# Replacements in a minibinder against PemK

The target is the bacterial growth inhibitor PemK: MNRGELWTVSGGTDAQKPRPALIIQDDLFAASKSITLLPLTSQLTDAPLLRLTVEPGQLTGLERVSQIMVDKLTTVRRANVGQRMGRVDAKTMVAVEQSLAVFLGLGR

The starting binder is: DPSMMQYIEMDIKWAKEQIASKSVSKKLKKEARKLLKKLKKLKKKLKKVKKNLPKGSKEFRIASQDLNNELIALAVKKLSIKSKIAAEQ

All structures and binding changes here are computed predictions, not laboratory measurements.

## Step 1: Asn69→Ala

Q: Does Asn69→Ala give the target a stronger predicted partner than the starting design?

A: No, a far weaker one. In the binder's third helix, Asn69 only grazes target Lys91 and Ala95, yet with alanine no reliable complex is predicted. Such light contacts do not explain the loss.

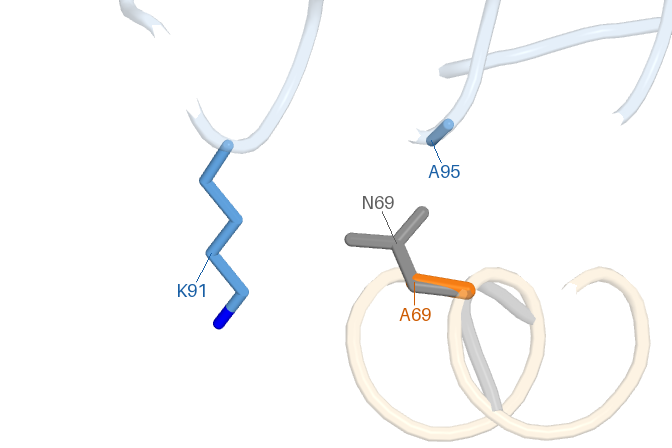
Asn69→Ala near target Lys91 and Ala95, with the old side chain gray, the new one orange and target residues blue. Only one of the repeated predictions is pictured each time, with dashes for its possible hydrogen bonds; the text counts only contacts that most of the models share.

## Step 2: Asn68→Ser

Q: Does Asn68→Ser bring about stronger predicted binding?

A: No, it weakens sharply. Asn68, also in the third helix, rests on target Pro48 and hydrogen-bonds to the backbone of Leu49 and Arg51. Serine leaves the binder's placement uncertain, perhaps because it cannot reproduce the amide's bonds.

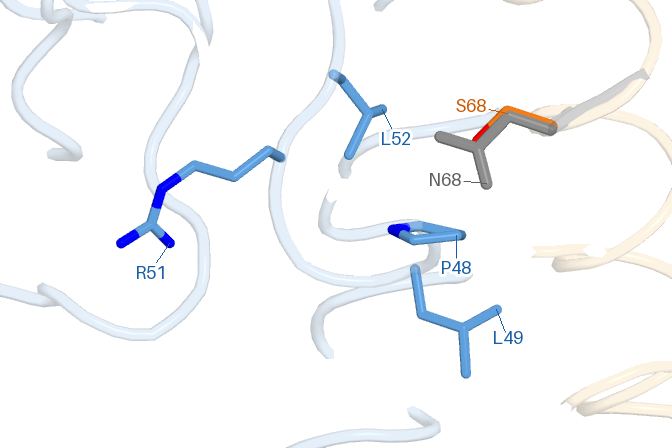
Asn68→Ser overlaid on the earlier pose, with target Pro48, Leu49, Arg51 and Leu52.

## Step 3: Asn68→Trp

Q: After Asn68→Trp, is the binder expected to attach better?

A: No, far less well. Again no dependable pose emerges. The bulky ring probably cannot fit where asparagine bonds to the target backbone.

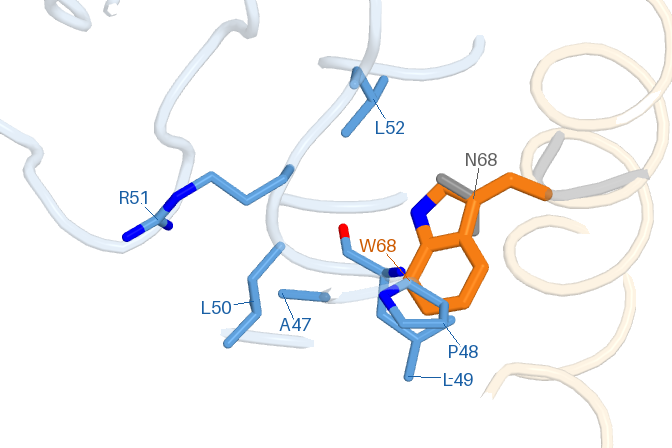
Asn68→Trp overlaid on the earlier pose, with target Ala47 through Leu52.

## Step 4: Tyr7→Glu

Q: Will Tyr7→Glu let the binder engage the target more strongly?

A: Yes, more strongly in the prediction, and this becomes the current lead. Tyr7, in the first helix, lies against target loop residues Pro48 and Leu49, which glutamate only brushes. A polar side chain may suit this spot, though the contacts do not show why.

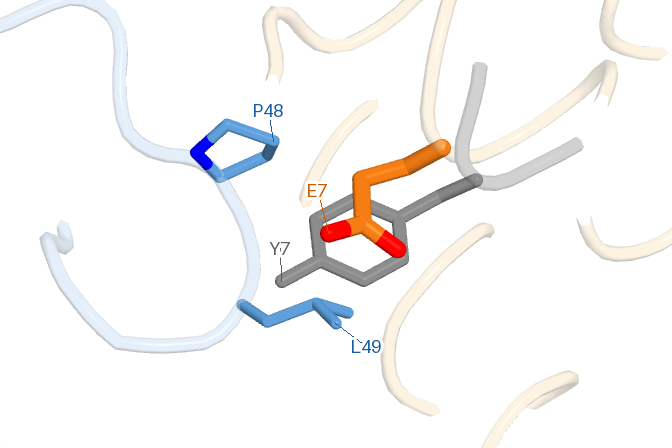
Tyr7→Glu beside target Pro48 and Leu49.

## Step 5: Asp1→Gly

Q: Is predicted binding better after Asp1→Gly, or not?

A: Better, yes, so the replacement joins the current lead. Asp1, at the binder's N-terminus, leans on target Ala47, while glycine makes no lasting contact. Elsewhere, binder Ile62 now meets target Glu55, so a small shift in seating may contribute.

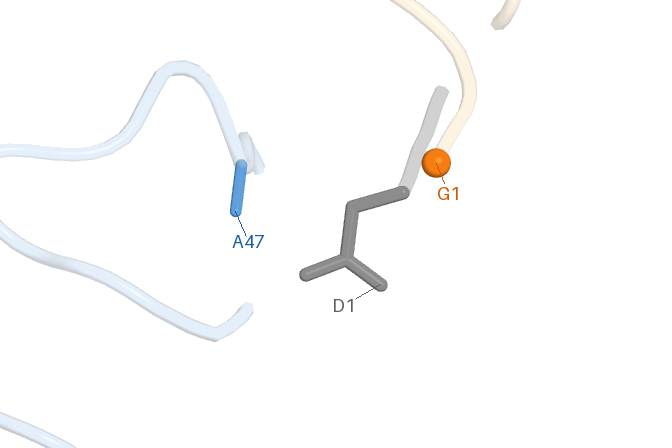
Asp1→Gly near target Ala47.

## Step 6: Leu79→Gly

Q: Does Leu79→Gly give the target a stronger predicted partner than the current lead?

A: Yes, a stronger partner, and it is carried forward. Leu79, in the third helix, sits against target Val102; glycine gives that up and just skims Arg108. The leucine contact appears dispensable, but why removing it helps is unclear.

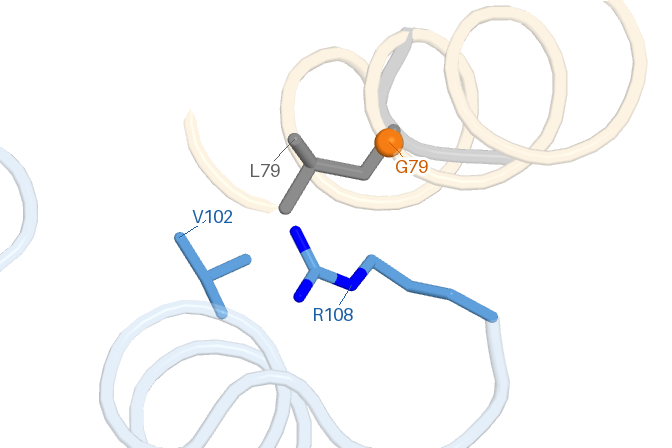
Leu79→Gly with target Val102 and Arg108.

## Step 7: Ala73→Ser

Q: Does Ala73→Ser bring about stronger predicted binding?

A: No, it roughly matches the current lead, which keeps alanine. Both small side chains hardly reach target Gln98 from the third helix, so the added hydroxyl seems to offer little.

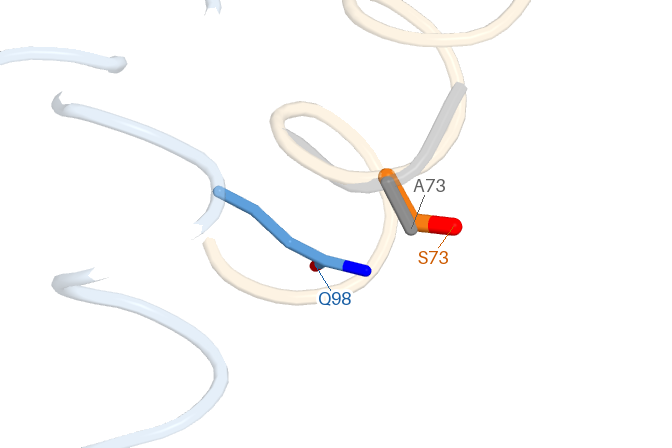
Ala73→Ser near target Gln98.

## Step 8: Ile72→Lys

Q: After Ile72→Lys, is the binder expected to attach better?

A: No, much less well. From the third helix, Ile72 nestles among target Leu49, Leu52, Gln98 and Ser99. Lysine yields no trustworthy pose, plausibly because it puts a charge and a different shape into a snug, partly hydrophobic site.

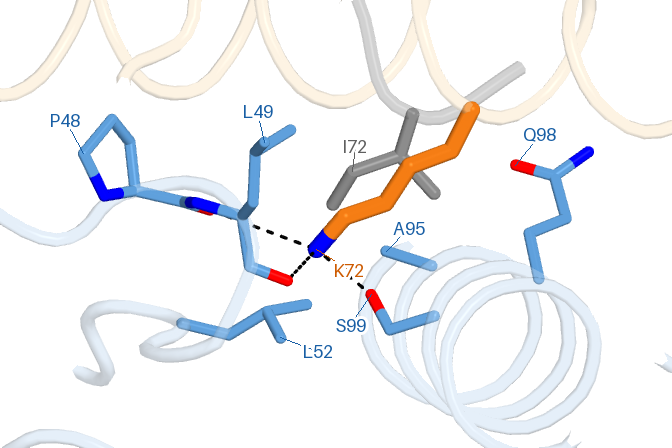
Ile72→Lys among target residues including Leu49, Leu52, Gln98 and Ser99.

## Step 9: Ser83→Asp

Q: Will Ser83→Asp let the binder engage the target more strongly?

A: No, about as strongly in the prediction, so serine stays. Ser83, late in the third helix, touches target Arg108. Aspartate keeps that contact and adds a salt bridge, which may gain little if water competes for both charges.

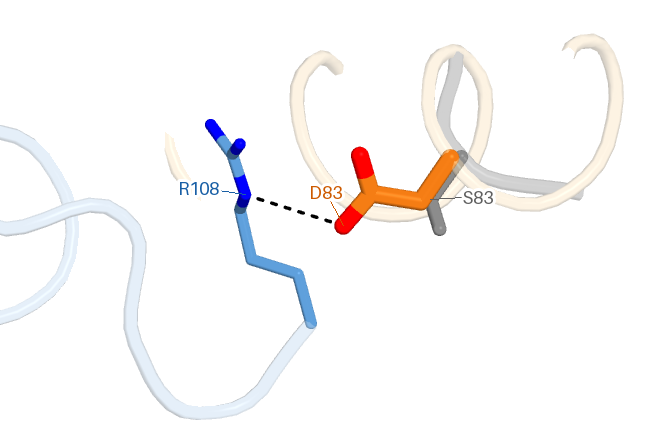
Ser83→Asp beside target Arg108.

## Step 10: Ile72→Met

Q: Is predicted binding better after Ile72→Met, or not?

A: No, it is far worse. Methionine still meets target Leu49, Leu52 and Ser99 but trades Gln98 for Ala95. Binder Asn68 also moves a backbone hydrogen bond from target Leu49 to Pro48. Hydrophobicity alone seems insufficient; isoleucine's branched shape probably matters.

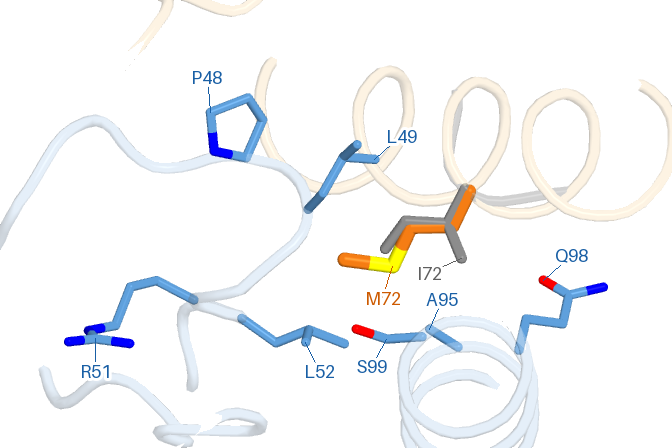
Ile72→Met among target residues including Leu49, Leu52, Ala95, Gln98 and Ser99.

## Step 11: Ala75→Leu

Q: Does Ala75→Leu give the target a stronger predicted partner?

A: No, a much weaker one. Either residue contacts target Val102 from the third helix, but with leucine, binder Leu71 loses touch with target Leu49. The extra bulk may wedge the helix away.

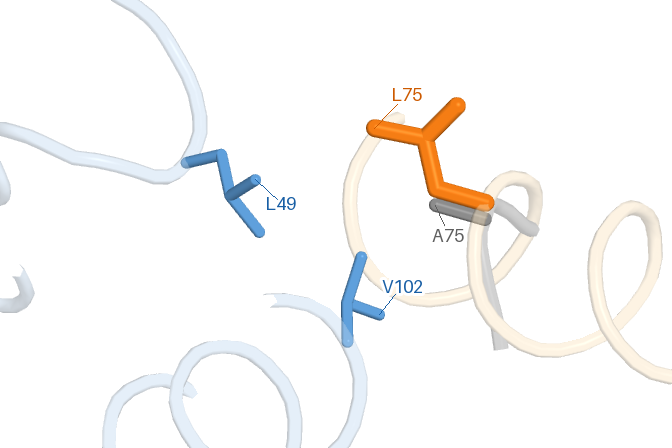
Ala75→Leu with target Leu49 and Val102.

## Step 12: Gln65→Thr

Q: Does Gln65→Thr bring about stronger predicted binding?

A: No, it weakens greatly. Gln65, in the third helix, lies along target strand residues Leu52 and Thr53 and hydrogen-bonds to the Thr53 backbone. Threonine scarcely reaches Thr53, which binder Arg61 now contacts. Binder Asn68 also exchanges its bonds to target Leu49 and Arg51 for bonding to Pro48, suggesting that glutamine helps position its neighbour.

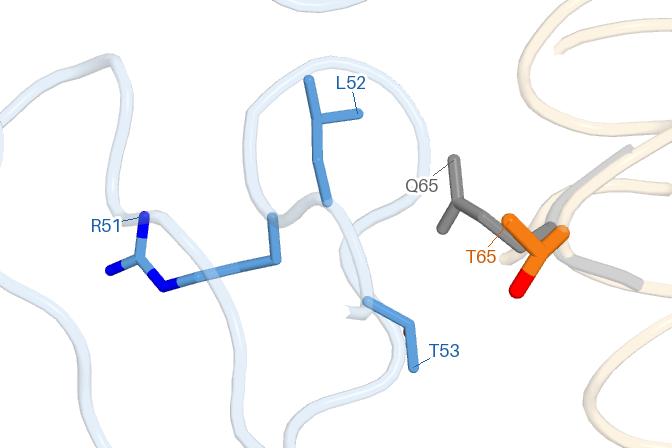
Gln65→Thr beside target Arg51, Leu52 and Thr53.

## Step 13: Glu7→Leu

Q: After Glu7→Leu, is the binder expected to attach better?

A: No, far less well. In the current lead, Glu7 rests on target Leu49. Leucine covers both Pro48 and Leu49, as tyrosine did. Both trail glutamate, hinting that charge or polarity matters more here than covering the loop.

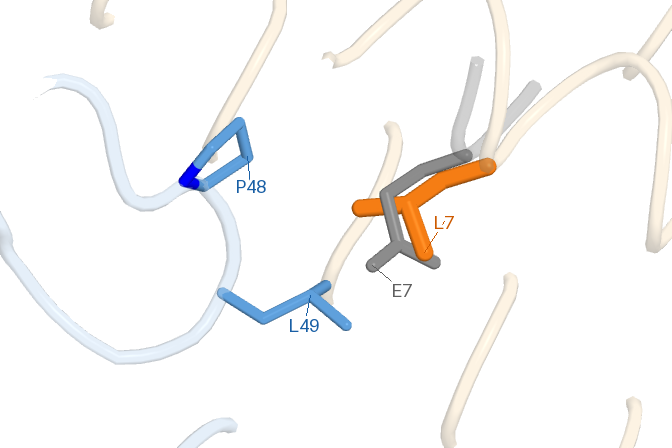
Glu7→Leu beside target Pro48 and Leu49.

## Step 14: Lys58→Glu

Q: Will Lys58→Glu let the binder engage the target more strongly?

A: No, much less strongly in the prediction. Lys58, early in the third helix, only just reaches target Glu55. Glutamate puts a negative charge close to that acid, and repulsion is the likely cost.

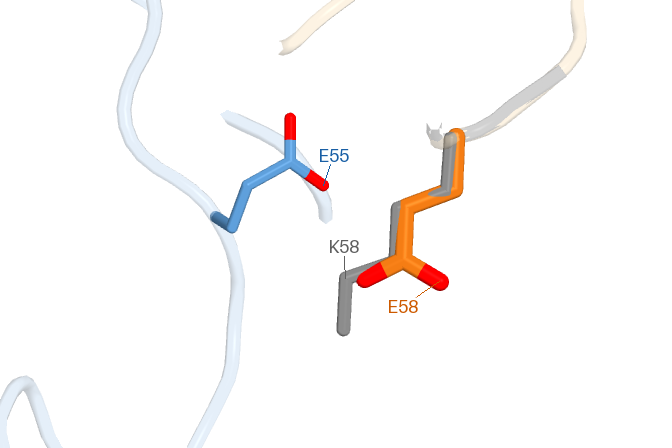
Lys58→Glu near target Glu55.

## Step 15: Asn68→Lys

Q: Is predicted binding better after Asn68→Lys, or not?

A: No, it is much worse. Lysine keeps the contact with target Pro48 and the bond to the Arg51 backbone, but loses the bond to Leu49. Like serine and tryptophan, it lacks the compact amide that can both donate and accept hydrogen bonds, probably the key feature here.

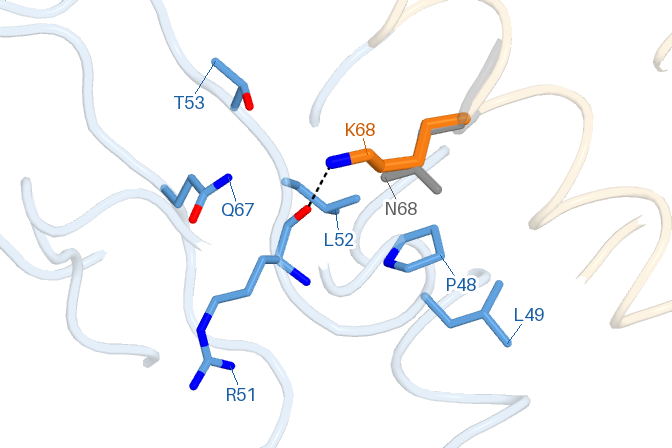
Asn68→Lys with target residues including Pro48, Leu49 and Arg51.

## Step 16: Gln65→Met

Q: Does Gln65→Met give the target a stronger predicted partner?

A: No, a far weaker one. Methionine touches target Thr53 but loses the backbone bond and the Leu52 contact. Binder Asn68 shifts its bonds as it did with threonine, and binder Ile72 parts from target Leu49. Glutamine's reach and amide both appear necessary.

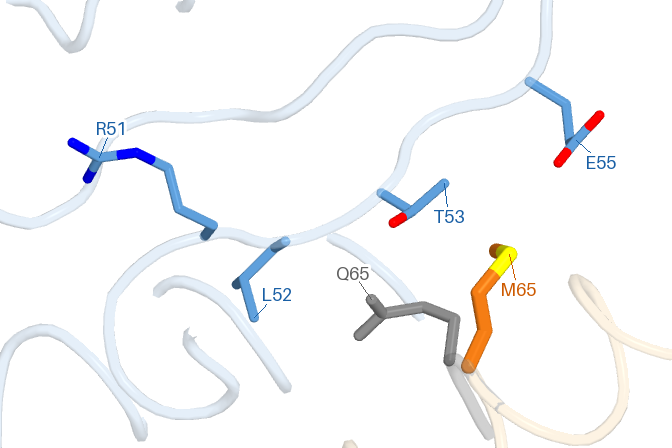
Gln65→Met beside target Arg51, Leu52, Thr53 and Glu55.

## The resulting design

The best design carries Asp1→Gly + Tyr7→Glu + Leu79→Gly. It is predicted to bind far better than the starting design, with a confidently modelled interface.

Its sequence is: GPSMMQEIEMDIKWAKEQIASKSVSKKLKKEARKLLKKLKKLKKKLKKVKKNLPKGSKEFRIASQDLNNELIALAVKKGSIKSKIAAEQ

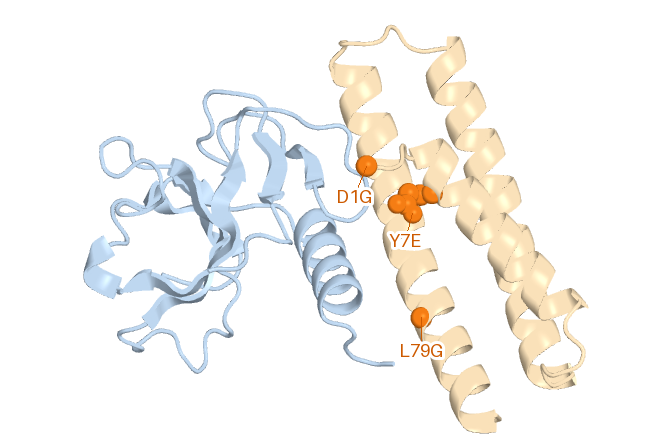
The whole final complex, with the target pale blue, the binder pale orange and side chains that differ from the start as orange spheres.

## What PemK wants from a binder

The predictions favor an interface carried by the binder's third helix. It needs amides at Gln65 and Asn68 to hydrogen-bond to the target backbone at Thr53, Leu49 and Arg51, and branched, hydrophobic Ile72 between the target's leucines and its helix. Small Ala75 suits target Val102, and Asn69, which settles against target Ala95, is worth keeping. Binder Arg61 and Asp66 form salt bridges with target Glu55 and Lys91, though neither is varied here.

Away from this core, the predictions favor glutamate at binder position 7 and glycine at 1 and 79, while serine at 73 or aspartate at 83 changes little. They argue against leucine at 7 or 75, an acid at 58 facing target Glu55, and replacements that disturb the backbone bonds of binder Asn68.